The target is the anticodon-binding domain-containing protein from Rhodobacterales.

Target sequence: MAQMTAALVREQGVTFAVVIVKNHVVQSQQQSTATIRAVSASLGCPLVVLMGETNKQLRGNRSDVVRFVANLNPARLPWKKWTV

Starting binder: SEENLSEEELDRLYSDVLREAFRLIDNSDDPEAALREIARKYDELDRVAERHGDERRAEKVIDAIFKRLEKKIRRDEEWARLFDKYALKFFVVS

Here is the predicted structure of the unmutated complex.
């Protein structure tokens, strides 16, 4: 059974998800776009930031949210495991 | 994945991965198994890229495979359904 590590965050009225993914997902625009759609549907959260599990690279569907996450300490995010 | 590959070994690895992934997309009778195996090949490319600092070529191979997979999904309803069902499980999460 596969589990997705994600953190749902609410900041100044904006709710978004940060999701840990394999590195190749964030290295590819095509895969990032497809993955954001799938993750958004799975979590019921339209705003998504993907984070590569070791390279920590960020990709997301709203640039201001991506920049906000880039300035966060990932260790402080409320990570949870989600069954997919 | 090996510790250190020569340039010739890397070329062979990329060529083999591409050829095998295309064969799975084009010829497999079991799309779920094919998708799982393609995802394993992506994992191998991630390991190789990290070890050899070769992310650019690995990305090109991954994108070529994904482009072929998307073409298949557009033409084949069963592949589309299984990709939607398993993309997160096989390709995205560890």
């Amino acid at each position: 059974m596969a589990q997705m590590t994600a953190a749902l965050v609410r900041e100044q009225g904006v709710t978004f998800a940060v999701v840990i993914v394999k590195n190749h997902v964030v290295q590819s625009q095509q895969q990032s776009t497809a993955t954001i759609r799938a993750v958004s549907a799975s979590l019921g959260c339209p705003l998504v930031v993907l984070m590569g599990e070791t390279n920590k690279q960020l990709r997301g569907n709203r640039s201001d949210v991506v920049r906000f996450v880039a300035n966060l300490n990932p260790a402080r995010l409320p990570w949870k495991k989600w069954t997919v | 994945s090996e510790e250190n590959l020569s340039e010739e070994e890397l070329d062979r690895l990329y060529s083999d991965v591409l050829r095998e992934a295309f064969r799975l997309i084009d010829n497999s009778d079991d799309p779920e198994a094919a998708l799982r195996e393609i995802a394993r090949k992506y994992d191998e490319l991630d390991r190789v890229a990290e070890r050899h600092g070769d992310e650019r070529r690995a990305e090109k191979v991954i994108d070529a495979i994904f482009k072929r997979l998307e073409k298949k999904i557009r033409r084949d309803e069963e592949w589309a359904r299984l990709f939607d069902k398993y993309a997160l499980k096989f390709f995205v999460v560890s």

All structures and binding effects described here were computed rather than measured.

## Variant 1: E59L and L88R

With E59L and L88R, the modelled interface deteriorated, so the start remained the working design. Binder Glu59, in helix 3, had rested against target Gln27, and Leu88, in helix 4, against target Ala38 and Val84. The variant could not be placed reliably. A charged arginine may suit that nonpolar patch poorly, but neither edit was tested alone.

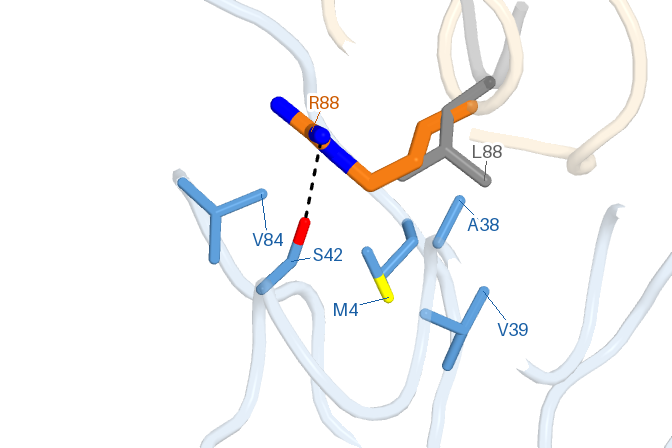
L88R near target Ala38, Val39 and Val84, with the old side chain gray, the new one orange and target residues blue. Each close-up shows one of several predicted models, with close polar atoms joined by dashes; some don't hold up in repeat predictions, and the text doesn't count them.

## Variant 2: Y42A and E59A

Y42A with E59A was superior by the score and became the working design. Binder position 42, in helix 2, gave up its packing against target His24 and Gln31, while position 59 moved from target Gln27 to His24. The binder shifted: its Asp46 left target His24, its Asp63 gained a hydrogen bond to target Gln31, and its Phe91 backbone switched from target His24 to Lys22. Smaller side chains may have allowed a better seating.

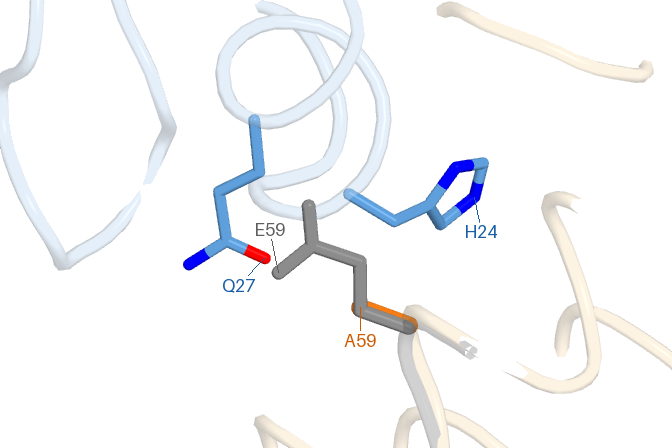
E59A beside target His24 and Gln27, with the old binder overlaid on the new pose.

## Variant 3: F66M and V92L

F66M with V92L proved inferior by the score. In binder helix 3, Phe66 had covered target Gln30, Gln31 and Ala34, whereas methionine only grazed Gln30. Binder loop position 92 met target Met4 either way, making the missing ring the likelier cause.

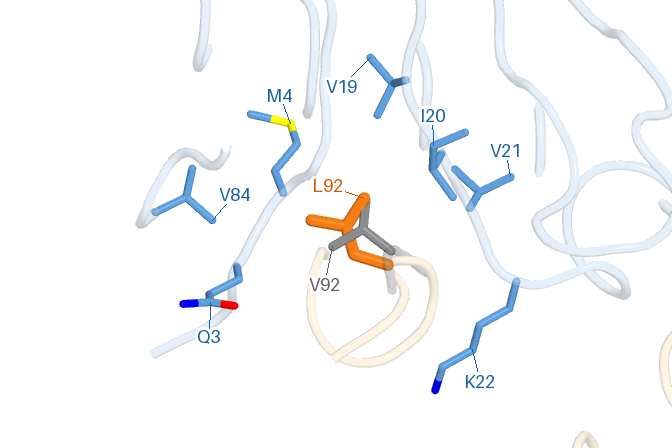
V92L among target Gln3, Met4 and Lys22.

## Variant 4: E50G and F91L

E50G and F91L left the modelled interface about level and were not kept. Binder Glu50, in helix 2, had only brushed target Thr54. In helix 4, Leu91 retained the backbone bond to target Lys22 and packing against Val25 and Thr35, but missed Gln31 and Ala34. New contacts, including a salt bridge from binder Asp84 to target Arg37, may have compensated.

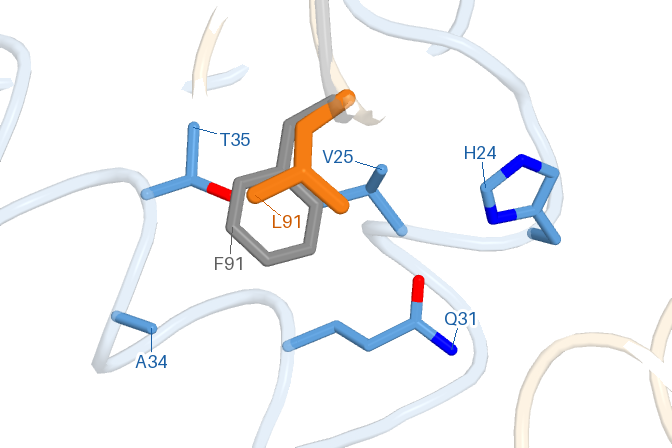
F91L facing target Val25, Gln31, Ala34 and Thr35.

## Variant 5: K89D

The modelled interface improved with K89D, which joined the working design. This helix 4 position traded packing against target Ala2 for a backbone hydrogen bond to target Lys22, and binder Phe90 settled against target His24. Replacing a positive charge with a negative one plausibly helps near that lysine, although no salt bridge from Asp89 appeared.

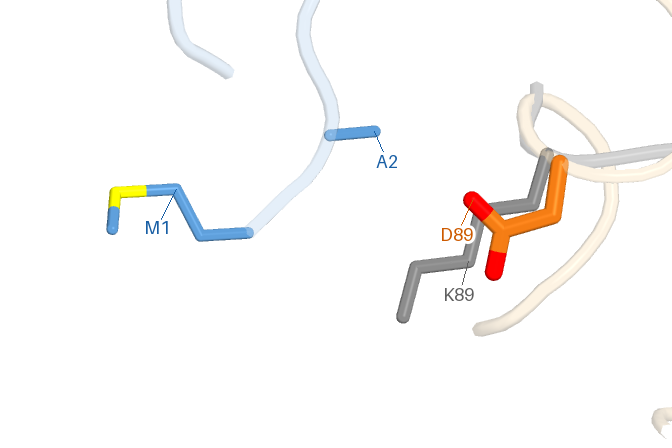
K89D near target Met1 and Ala2.

## Variant 6: V92Q and V93I

After V92Q and V93I, the modelled interface deteriorated sharply. In the binder's terminal loop, polar Gln92 lost valine's nonpolar contact with target Met4. Ile93 kept its packing partners but lost the backbone bond to target Ile20. Binder Asp89 and Phe91 also lost their bonds to target Lys22, suggesting that the whole segment was disturbed.

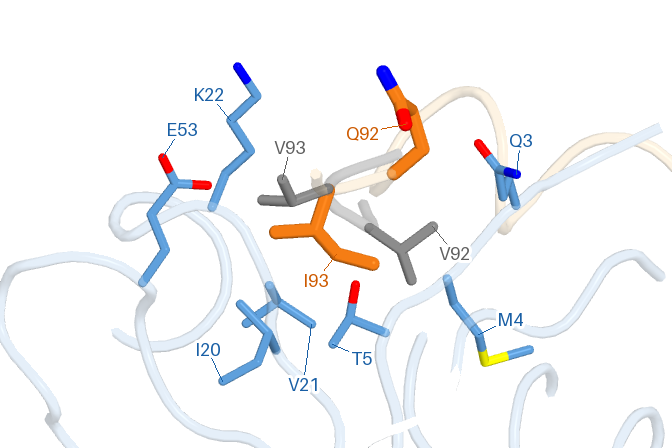
V92Q and V93I beside target Met4, Ile20 and Lys22.

## Variant 7: F90I and F91Y

The helix 4 pair F90I and F91Y was far inferior by the score. Binder position 90 exchanged packing against target His24 for a backbone bond to Lys22, while binder Asp89 lost its own. Tyr91 kept most contacts but no longer met target Ala34. Either losing the ring at 90 or adding a hydroxyl at 91 could be responsible.

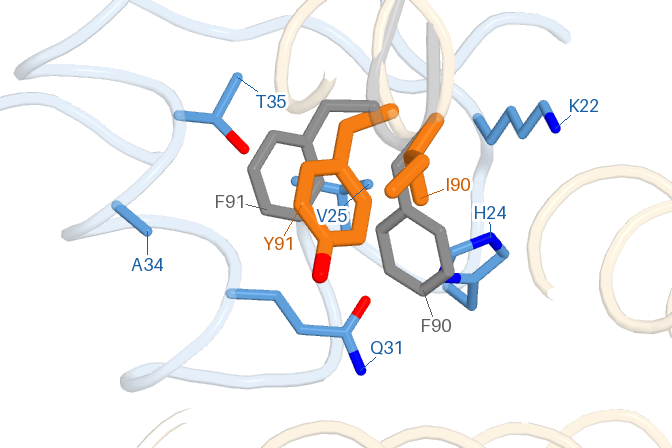
F90I and F91Y near target Lys22, His24 and Ala34.

## Variant 8: E55H

E55H made no appreciable difference by the score and was set aside. In binder helix 3, glutamate had skimmed target Asn23 and Thr54, and histidine skimmed Asn23 and Gln27. Such marginal contacts probably offered little to gain or lose.

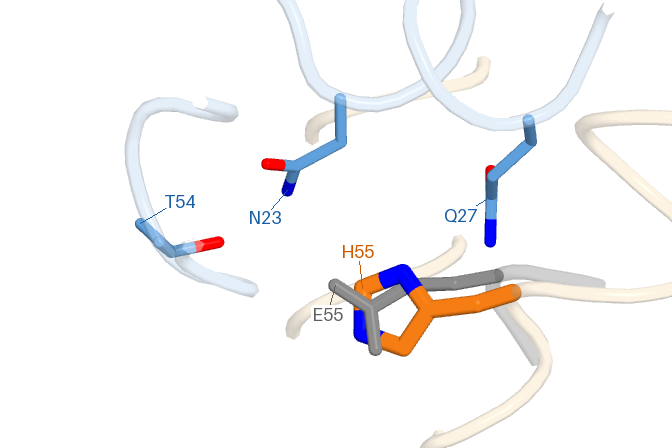
E55H beside target Asn23, Gln27 and Thr54.

## Variant 9: D46V and F66Q

With D46V and F66Q, the modelled interface deteriorated greatly. Binder Val46, in helix 2, turned a glancing contact with target His24 into packing, but Gln66 reached only target Gln30. The pose moved, separating binder Ile62 from target His24 and breaking binder Asp63's bond to target Gln31. A flexible amide probably cannot replace a broad aromatic face.

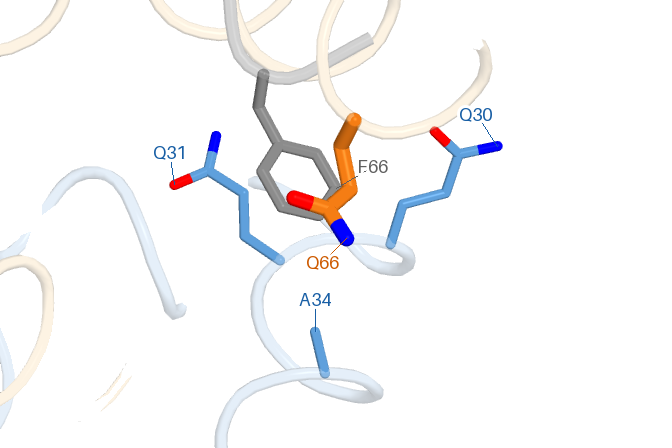
F66Q facing target Gln30, Gln31 and Ala34.

## Variant 10: F66K and V93L

F66K plus V93L was markedly inferior by the score. No dependable pose emerged, so the new contacts are unknown. The edits altered both the binder's ring on the target helix and its valine against target Ile20, Val21, Lys22 and Glu53, and their effects cannot be separated.

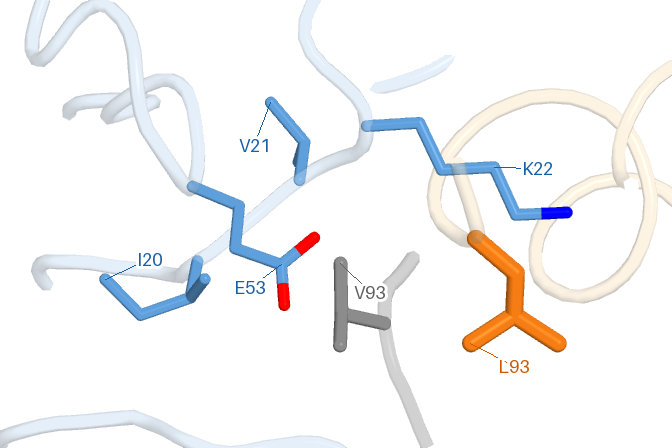
V93L near target Ile20, Val21, Lys22 and Glu53, with the variant overlaid on the earlier pose.

## Variant 11: I62L and K67A

I62L and K67A, both in helix 3, made the modelled interface deteriorate steeply. Binder Ile62 had leaned on target His24 and Lys67 had grazed target Gln30, but neither replacement held a lasting contact. Isoleucine's branching may matter for reaching the histidine, though the lysine's loss could also contribute.

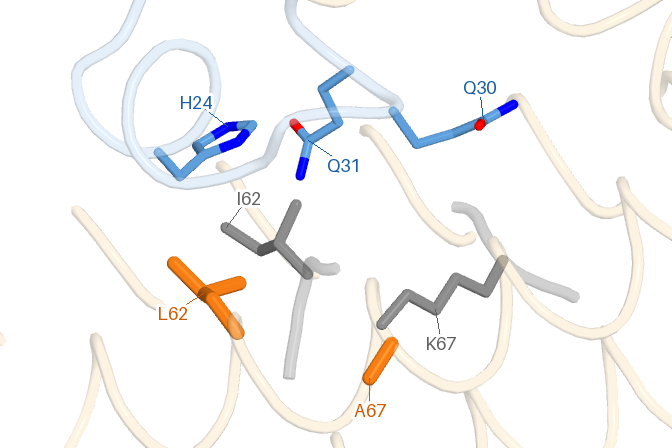
I62L and K67A near target His24, Gln30 and Gln31.

## Variant 12: D63Y and F66A

Combining D63Y with F66A gave a design far inferior by the score. Its placement on the target was uncertain. The binder had lost both the carboxylate that bonded to target Ser28 and Gln31 and the neighbouring ring, which plausibly left helix 3 without a foothold.

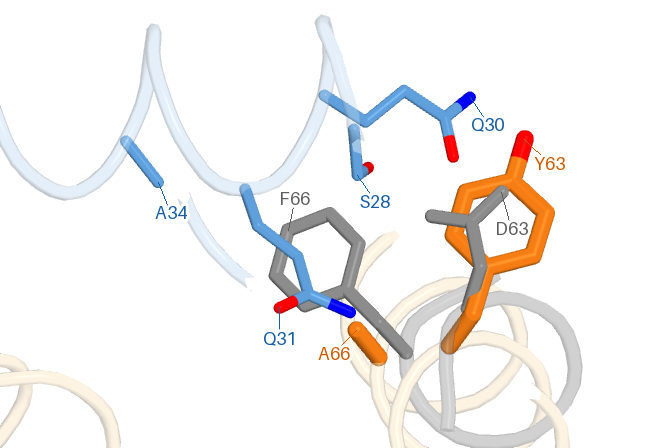
D63Y and F66A beside target Ser28, Gln30, Gln31 and Ala34.

## Variant 13: A58L

The modelled interface deteriorated with A58L. Neither residue at this helix 3 position touched the target consistently, so direct contacts do not explain it. Elsewhere, binder Glu55 gained a hydrogen bond to target Asn23, while binder Asp89 and Phe90 lost their contacts with target Lys22 and His24, hinting at an indirect effect.

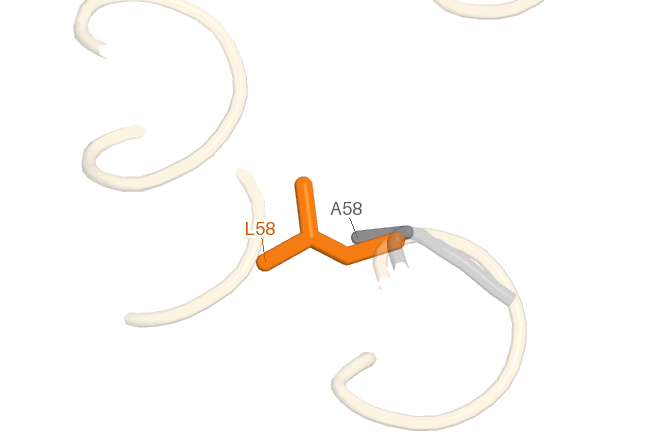
A58L, with no target residue close enough to draw.

## Variant 14: D63N and F90Q

By the score, D63N with F90Q was greatly inferior. Binder Asn63 lost the hydrogen bonds to target Ser28 and Gln31, perhaps because an amide is a weaker acceptor than a carboxylate. Binder Gln90 made a backbone bond to target Lys22 but left His24, and binder Phe66 slipped off target Gln30 and Ala34. Either edit could account for the result.

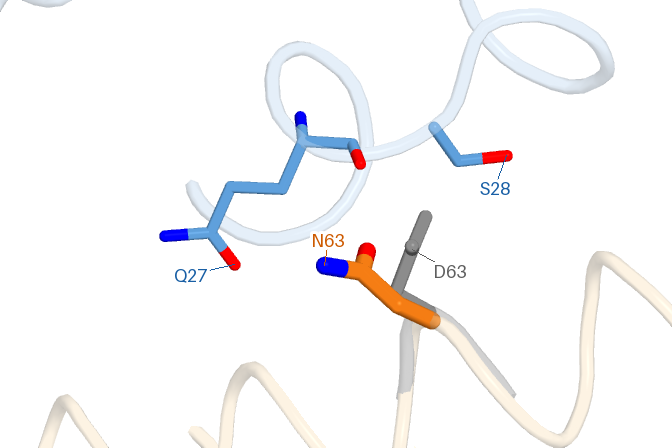
D63N near target Gln27 and Ser28, with the old binder overlaid on the new pose.

## Variant 15: E55Y and F66N

Under E55Y and F66N, the modelled interface deteriorated severely. There was no trustworthy pose to inspect. Since binder position 55 was peripheral and had tolerated histidine, suspicion falls mainly on the small, polar replacement for Phe66.

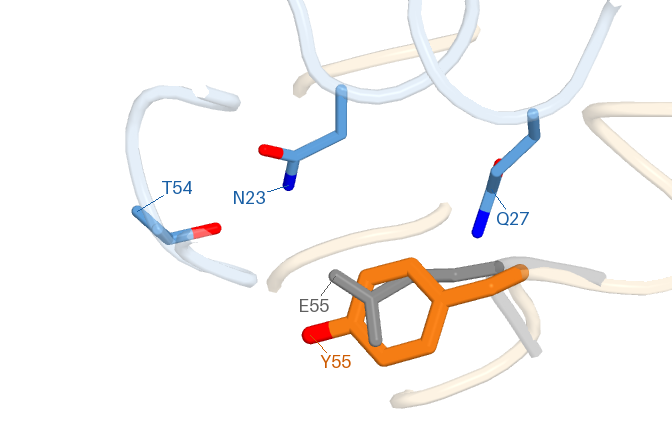
E55Y near target Asn23, Gln27 and Thr54, with the variant overlaid on the earlier pose.

## Variant 16: F66T

F66T alone was far inferior by the score. Threonine kept contact with target Gln30 but not Gln31 or Ala34, and binder Asp89, Phe90 and Phe91 also lost contacts. This variant isolated position 66, and suggests that its ring steadies the wider interface.

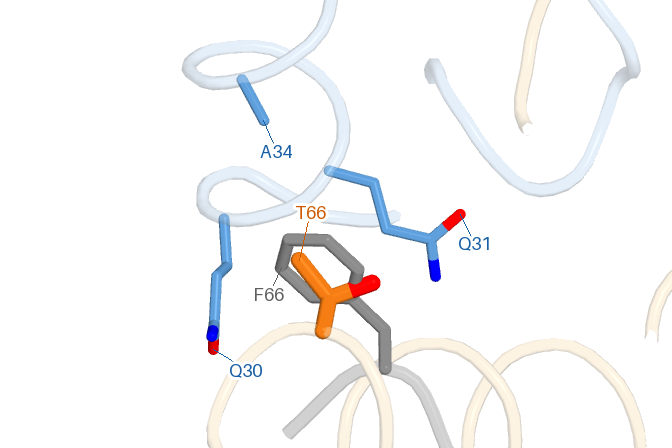
F66T facing target Gln30, Gln31 and Ala34.

## Variant 17: K85R and V93P

With K85R and V93P, the modelled interface improved, and both entered the working design. Binder position 85, in helix 4, had no stable target contact before or after. Pro93 still nestled against target Ile20, Val21, Lys22 and Glu53 but, lacking an amide hydrogen, made no backbone bond to Ile20. Binder Leu88 also left target Ala38. The contacts do not explain the gain, though proline may stiffen the loop in a suitable shape.

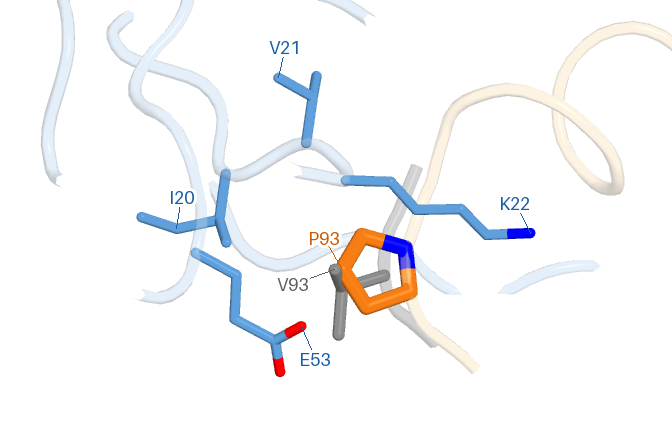
V93P against target Ile20, Val21, Lys22 and Glu53.

## Variant 18: R47A

R47A left the modelled interface essentially unchanged and was not adopted. Neither arginine nor alanine at this helix 2 position engaged the target steadily, which fits the neutral result.

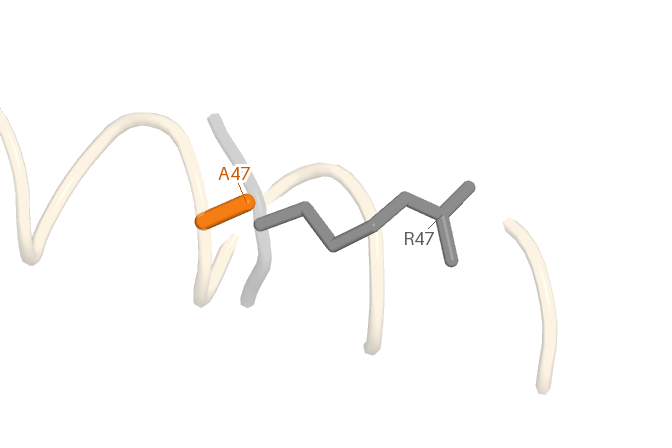
R47A, with no target residue near enough to show.

## The final design and what the predictions favor

The best design was variant 17, carrying Y42A, E59A, K85R, K89D and V93P. It was far superior to the start by the score, with a confidently predicted interface.

Final binder: SEENLSEEELDRLYSDVLREAFRLIDNSDDPEAALREIARKADELDRVAERHGDERRAAKVIDAIFKRLEKKIRRDEEWARLFDRYALDFFVPS

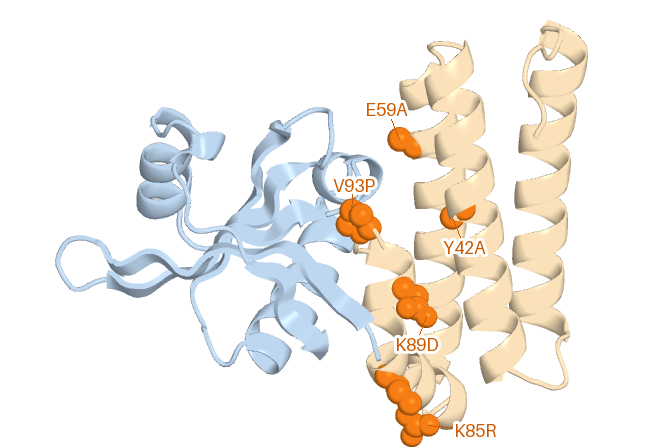
The final complex, with the target pale blue, the binder pale orange and side chains that differ from the start as orange spheres.

On binder helix 3, the predictions favor phenylalanine at 66, spread across target Gln30, Gln31 and Ala34. Paired edits also point, less firmly, to isoleucine at 62 against target His24 and aspartate at 63 for hydrogen bonds to target Ser28 and Gln31.

At the binder's C-terminal end, they favor aspartate at 89 and backbone bonds from positions 89 to 91 to target Lys22, which also forms a salt bridge with binder Asp43. Nonpolar side chains complete the fit: Leu88 against target Val84, Phe90 against target His24, phenylalanine or possibly leucine at 91 against target Val25 and Thr35, Val92 against target Met4, and Pro93 against target Ile20 and Val21. Alanines at binder positions 42 and 59 were favored as a pair.

The predictions argue most clearly against replacing binder Phe66, and also against leucine's bulk at 58. Polar or charged substitutions at 88, 90 and 92 appeared only in inferior variants, though always alongside another edit.